Scientist: How does an antibody grip a surface crowded with both positive and negative charges? That is the problem at this site on a Nitrosopumilus output domain-containing protein from the TACK group.

The target sequence is: MDLKKAVLECVDRGLSSLGENAKYVIYWHMRSSYKMTREEVFNKPEKFIEVLTKMFGSAGASLLERAIMREIKKTFDNVTAESFPEAVKELKARYKG

The starting antibody Fv is: VH: EVQLQQSGAELVKPGASVKLSCTASGFNLDDDYTHWVKQRPEQGLEWIGRILPDSNNAKYDPKFQGKATITADTSSNTAYLQLSSLTSEDTAVYYCARGSLMKYWGQGTTLTVSS VL: DIVLTQSQKFMSTSVGDRVSVTCKASQNINNFFAWYQQKPGQSPKALIYSASKRFSGVPDRFTGSGSGTDFTLTISNVQSEDLAEYFCQQGYGSPITFGGGTKLEIK

This is the structural model for those sequences.
Amino acid sequence: MDLKKAVLECVDRGLSSLGENAKYVIYWHMRSSYKMTREEVFNKPEKFIEVLTKMFGSAGASLLERAIMREIKKTFDNVTAESFPEAVKELKARYKG
Amino acid sequence: EVQLQQSGAELVKPGASVKLSCTASGFNLDDDYTHWVKQRPEQGLEWIGRILPDSNNAKYDPKFQGKATITADTSSNTAYLQLSSLTSEDTAVYYCARGSLMKYWGQGTTLTVSS
Amino acid sequence: DIVLTQSQKFMSTSVGDRVSVTCKASQNINNFFAWYQQKPGQSPKALIYSASKRFSGVPDRFTGSGSGTDFTLTISNVQSEDLAEYFCQQGYGSPITFGGGTKLEIK
């Protein structure tokens, strides 16, 4: 399993809960206004949540994070993390050697 | 307050099926895993499986494949464990537990399979 | 399946003592490890997650330690209400598995 690819696809599906165009717009603004690409989300998950918070406020970021976490829990077994940054750390520990 | 209320004790004959329930209050069931755990005095705690209700995504210990079916009804905030083809080995207390870390546990349902 | 072995089935102690309950995993499970307490006639209660972190409301006399394969629950200043069975649990692999339990008796 390519862990980075699988996690980023979970992020894609979670963000798409607001509609396919919303995901595209979110990634565009992340790159243009916050200098963060989709590919950096896996290595900088804390920054990703901070950027979502700046874009949508804490309530909006929390809603998106919960949608992403549902996709993570659908895709991976026995996920114990409750936040996206903790989930990425957990999955790296579980799936790297 | 977060609570898991399980259905009452069951006395059933070998070969029958039973459906146990676990109703959540104080939280939305479809936001996290609901687990089912079997307890017998000599065999301790055994994880049967879990469900993520929103996705209808159930996963089982292979030992319980074909024995157990886990479902959920999000409209009634209830998870279910169905056990089929009951034998004396199915006599146990069955718990539901909520969350990635199994923080919240129901009170348990005693199932007795007796001829 | 990942096997968790609690080599001591029974332990006896006195109020005020310090006791340690051990659990050994059949393979490296990092810190995907938890401890549960079950008092007679009750359902399990979560004590420790991620090997060493206490759940909210758990007294600080309960301390989890270890990583990898060897894990310990230490109860300092044992109280009479600590009469219970203690189970370890791993969530690293599927299926989730539990240790066989350690019954703690208080004199």

Colleague: Lysines, arginines and acids line the site's helices and connecting loop, so a side chain that suits one spot may clash with the next. Every structure and binding effect here comes from computation, not measurement. Numbering runs sequentially along each chain.

Scientist: The first design combines heavy-chain D32W and N57W with light-chain G93Y. D32 forms a salt bridge with target K73, N57 grazes target K74, and G93's backbone hydrogen-bonds to target N78. True or false: predicted binding falls below that of the starting design.

Colleague: True, by a wide margin, and no reliable pose emerges. Losing the salt bridge or crowding the site with aromatics could be responsible, but the mutations can't be separated.

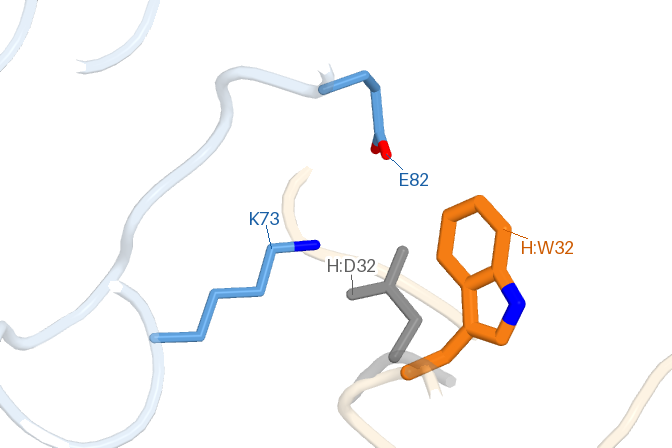
Heavy-chain D32W is overlaid on the earlier pose near target K73 and E82, with the old side chain gray, the new one orange and target residues blue. The close-ups each come from a single predicted structure, whose polar contacts are dashed; some don't hold up in repeat predictions, and the text doesn't count them.

Scientist: Take heavy-chain D32Y, S100E and L101W. D32 pairs with target K73, S100 hydrogen-bonds to K73 and the target's V79 backbone, and both S100 and L101 rest against target T80. Beneficial, detrimental or neutral?

Colleague: Strongly detrimental in the prediction, again with no trustworthy pose. Added bulk, or a new acid near target E82, may be unwelcome. The starting design remains the running best.

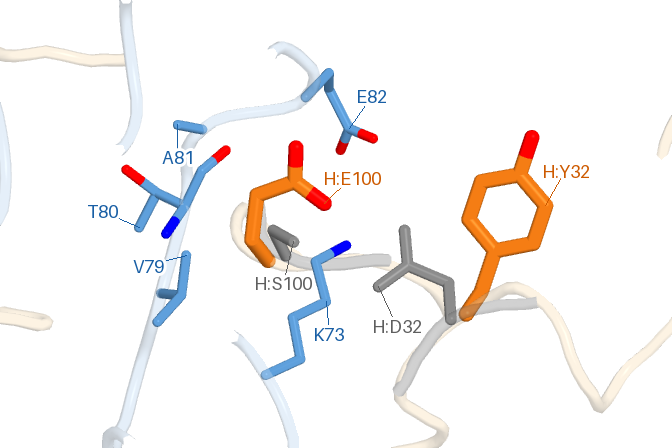
Heavy-chain S100E and D32Y are overlaid on the earlier pose beside target K73, T80 and E82.

Scientist: Imagine only heavy-chain L101R, replacing that leucine against target T80. How would affinity compare?

Colleague: It is predicted to be higher, so this becomes the running best. The arginine hydrogen-bonds to the target's T80 backbone and forms salt bridges with its E82 and E86. A long, positive side chain probably exploits an acidic patch that leucine cannot. Heavy-chain Y33 also gains a hydrogen bond to the target's V79 backbone, while S100 shifts its own from V79 to T80.

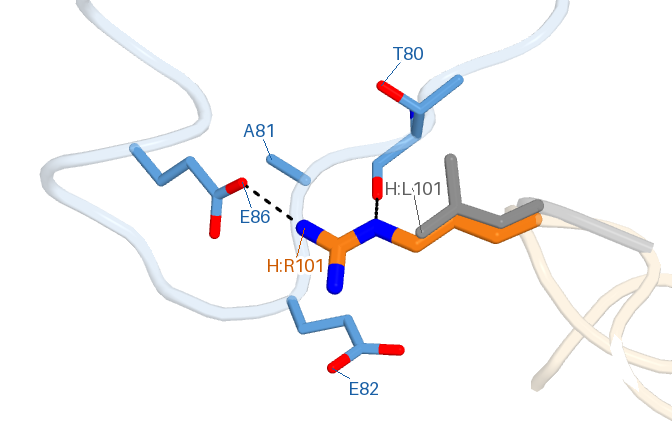
Heavy-chain L101R is shown with target T80, E82 and E86.

Scientist: Heavy-chain N57Q lengthens the amide that grazes target K74. Would it impair recognition?

Colleague: No, predicted recognition stays steady. Glutamine also only brushes K74, so the extra reach seems to add little. It isn't kept.

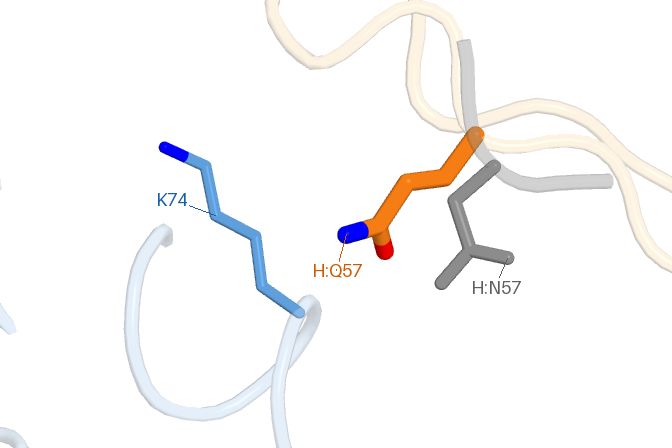
Heavy-chain N57Q is shown near target K74.

Scientist: Give a verdict on heavy-chain L29M, where the leucine has no lasting target contact: tighter, looser or the same?

Colleague: About the same, as modelled. Methionine just skims target R66, probably too lightly to matter, and leucine stays.

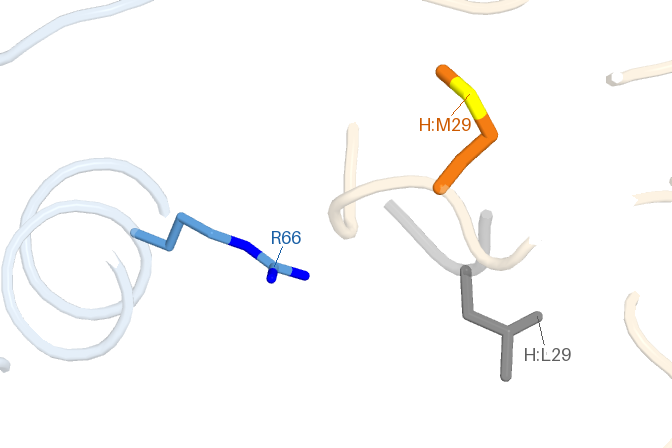
Heavy-chain L29M is shown near target R66.

Scientist: Light-chain F32 lies against target E90 and A93. How should F32K rank against the running best?

Colleague: Far below it in predicted binding, with no dependable pose. Lysine might look like a partner for E90, but target R94 is also close. I infer that the ring's broad, uncharged surface suits this helix better.

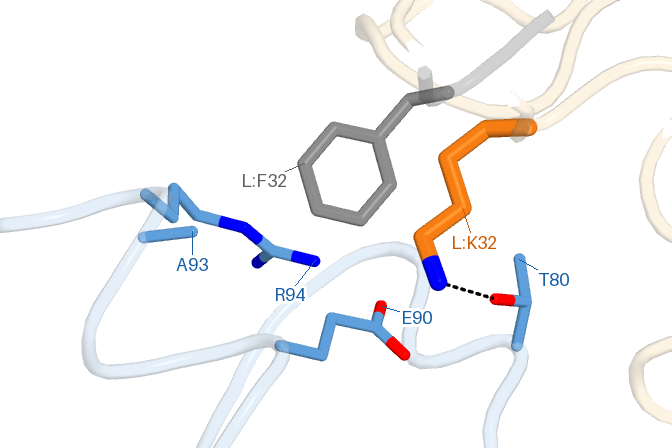
Light-chain F32K is shown with target E90, A93 and R94.

Scientist: Consider heavy-chain L29K and R101L with light-chain N30A. L29 has no stable contact, R101 engages target T80, E82 and E86, and N30 grazes target A93. True or false: this binds less well than the running best.

Colleague: True, it is predicted to bind less well. K29 only brushes target E82, A30 makes no lasting contact, and L101 merely rests on T80. The lost salt bridges are the likeliest cause, given L101R's effect alone, though the other mutations may contribute.

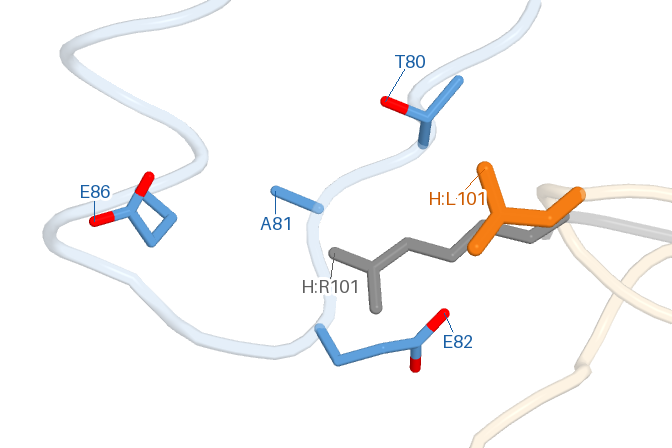
Heavy-chain R101L is shown with target T80, E82 and E86.

Scientist: Which label fits heavy-chain N57Q and S100N with light-chain G93N? N57 skims target K74, S100 sits against target T80 and hydrogen-bonds to its backbone, and G93 now only grazes target N78 and R94.

Colleague: Beneficial, by prediction, and all three enter the running best. N100 keeps touching T80 and hydrogen-bonds to target K73 and the A81 backbone. Q57 and N93 still touch only lightly, but neighboring light-chain S94 gains hydrogen bonds to target D77 and N78. An amide can both donate and accept hydrogen bonds, which may suit position 100, although nothing isolates its contribution.

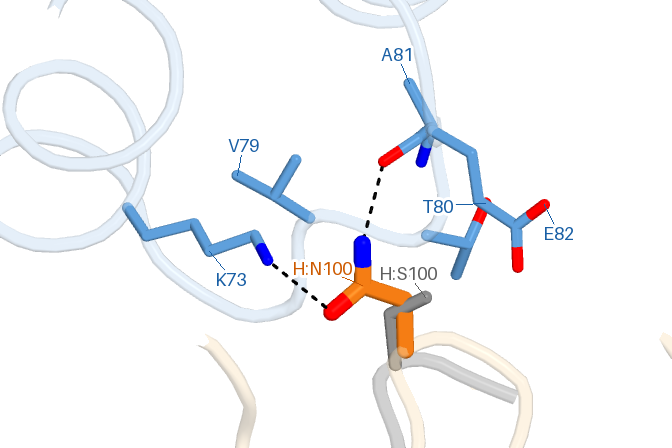
Heavy-chain S100N is shown with target K73, T80 and A81.

Scientist: Suppose the only difference is heavy-chain A58T, at an alanine with no steady target contact. What happens to affinity?

Colleague: Computed affinity is roughly unchanged, so it isn't adopted. Threonine makes no contact either. Heavy-chain Q57 gains a hydrogen bond to the target's K74 backbone and R101 settles against target T80, apparently without benefit.

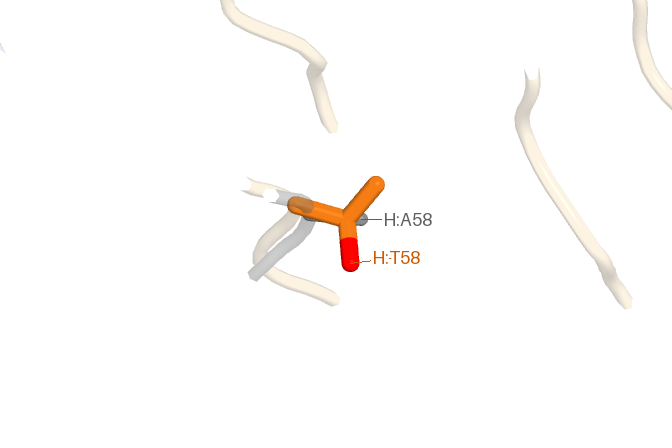
Heavy-chain A58T is shown with no target residue close enough to draw.

Scientist: Heavy-chain L29M and D30T change residues without lasting contacts, while light-chain G91T changes one whose backbone hydrogen-bonds to target R94. Together they would impair recognition. True?

Colleague: Not true; modelled recognition holds steady. M29 and T30 stay out of contact, and light-chain Y92 gains packing against R94. T91 preserves the hydrogen bond, plausibly because it needs only the backbone. The running best stands.

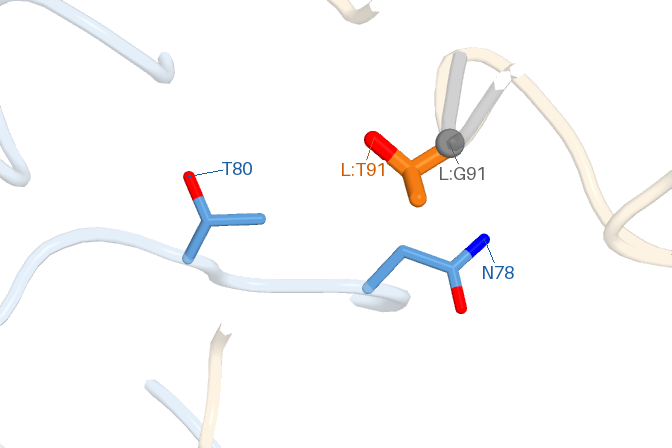
Light-chain G91T is shown near target N78 and T80.

Scientist: What's the verdict on heavy-chain D32E with light-chain F32N and G91D? D32 pairs with target K73, F32 now lies against target E90 and R94, and G91's backbone bonds to R94.

Colleague: Looser, the prediction says. E32 loses the salt bridge and sits near target E82, a like charge. N32 trades ring packing for a hydrogen bond to E90, and D91 touches target T80 instead of bonding to R94. Heavy-chain Y33 also loses its bond to target V79, and L52 its contact with target K74. Repulsion and lost packing could both contribute.

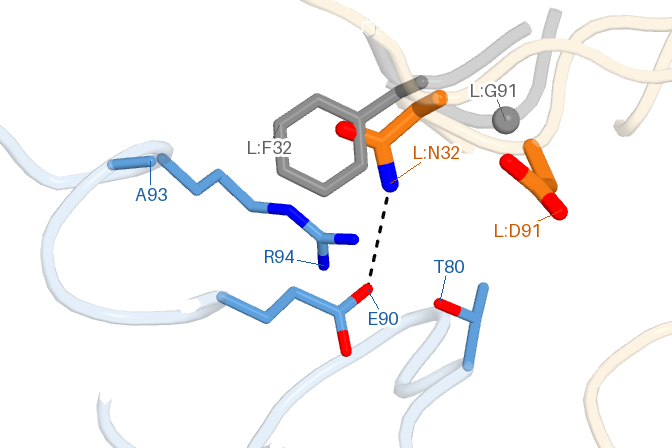
Light-chain F32N and G91D are shown with target T80, E90, A93 and R94.

Scientist: Heavy-chain N28 has no persistent target contact. Where does N28I rank?

Colleague: Level with the running best in predicted binding, and it isn't kept. Isoleucine makes no contact either, so its hydrophobic surface presumably goes unused.

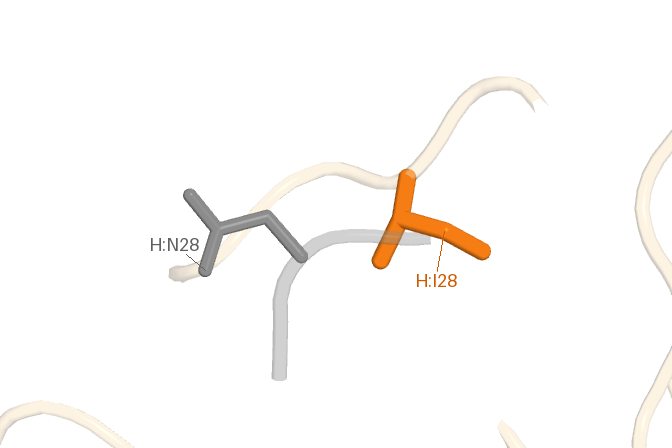
Heavy-chain N28I is shown with no target residue within drawing range.

Scientist: Now take heavy-chain T34A and A58T with light-chain G91T. T34 and A58 lack steady contacts, and G91 has its backbone bond to target R94. True or false: binding weakens.

Colleague: False; it is predicted to improve, and all three join the running best. A34 and T58 make no contact, and T91 keeps the bond. Packing on target R70 passes from heavy-chain D54 to D31, and the Q57 and R101 contacts seen with A58T return. These contacts don't clearly explain the gain. The loops may settle differently, but T34A never appears alone, so it can't take the credit.

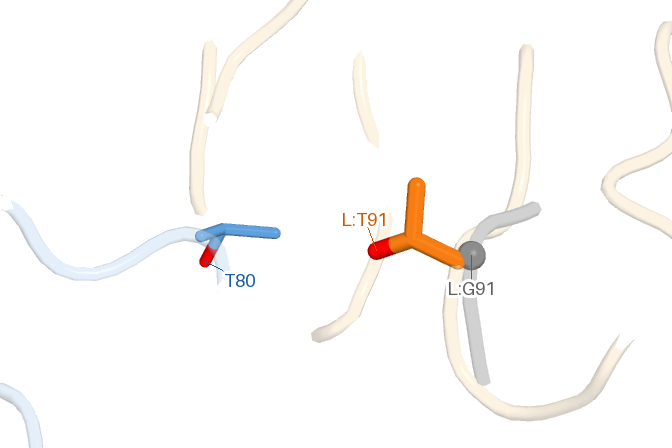
Light-chain G91T is shown near target T80.

Scientist: On this background, heavy-chain L29 still has no lasting contact. Is L29M beneficial, detrimental or neutral?

Colleague: Neutral again, as computed. Methionine stays clear of the target, which probably explains it, and leucine remains.

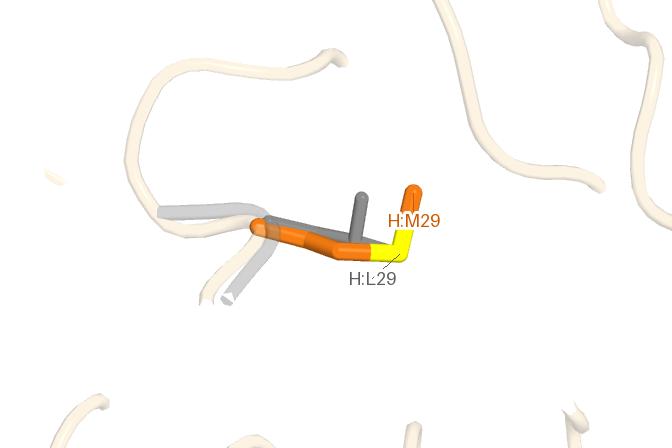
Heavy-chain L29M is shown with no target residue near enough to draw.

Scientist: Picture heavy-chain N56G, removing a side chain that has no stable target contact. How would affinity compare?

Colleague: Predicted affinity is comparable, so it isn't carried forward. Glycine makes no contact, and although heavy-chain D54 regains packing on target R70, that seems to matter little.

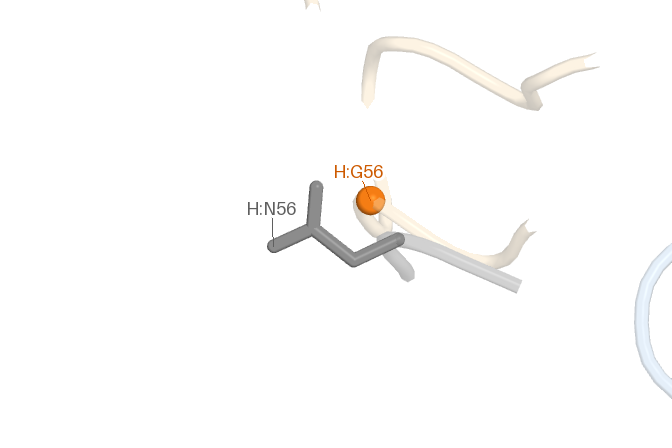
Heavy-chain N56G is shown without target residues, none being close enough.

Scientist: Which design is best overall?

Colleague: The one carrying heavy-chain T34A, N57Q, A58T, S100N and L101R with light-chain G91T and G93N. It is predicted to bind far better than the start, with moderate confidence in the modelled interface.

Its sequence is: VH: EVQLQQSGAELVKPGASVKLSCTASGFNLDDDYAHWVKQRPEQGLEWIGRILPDSNQTKYDPKFQGKATITADTSSNTAYLQLSSLTSEDTAVYYCARGNRMKYWGQGTTLTVSS VL: DIVLTQSQKFMSTSVGDRVSVTCKASQNINNFFAWYQQKPGQSPKALIYSASKRFSGVPDRFTGSGSGTDFTLTISNVQSEDLAEYFCQQTYNSPITFGGGTKLEIK

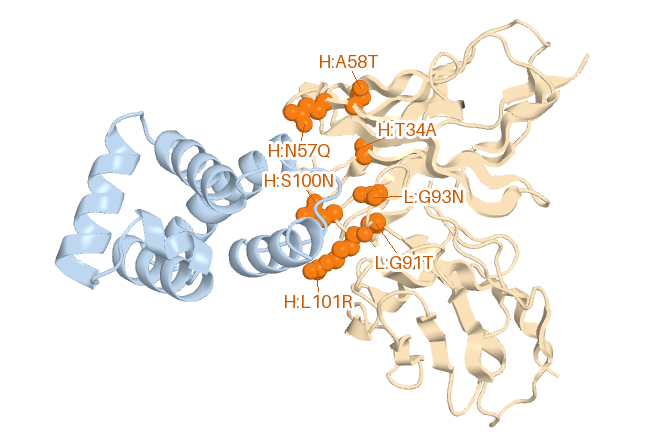
The whole final complex shows the target in pale blue, the binder in pale orange and side chains that differ from the start as orange spheres.

Scientist: So what does this target want from a binder?

Colleague: The predictions favor charges matched patch by patch. The clearest case is arginine at heavy-chain 101, facing target E82 and E86. Heavy-chain D31 and D32 meet target R66, R70 and K73, while heavy-chain R50 and K59 meet target D77.

Between these, the favored design uses polar groups along the target's loop: heavy-chain Y33 and N100 bond to its backbone, and light-chain S94 to D77 and N78. Heavy-chain L52 packs against target K73 and K74. The predictions also favor phenylalanine at light-chain 32, against target E90, A93 and R94, with the backbones of light-chain 91 and 92 holding R94.

They argue against lysine in place of that ring. More tentatively, since these mutations come only in combinations, avoid replacing heavy-chain D32, even with glutamate, adding acids near target E82, or introducing several bulky aromatics together. Lone mutations at heavy-chain 28, 29, 56, 57 and 58 make little predicted difference.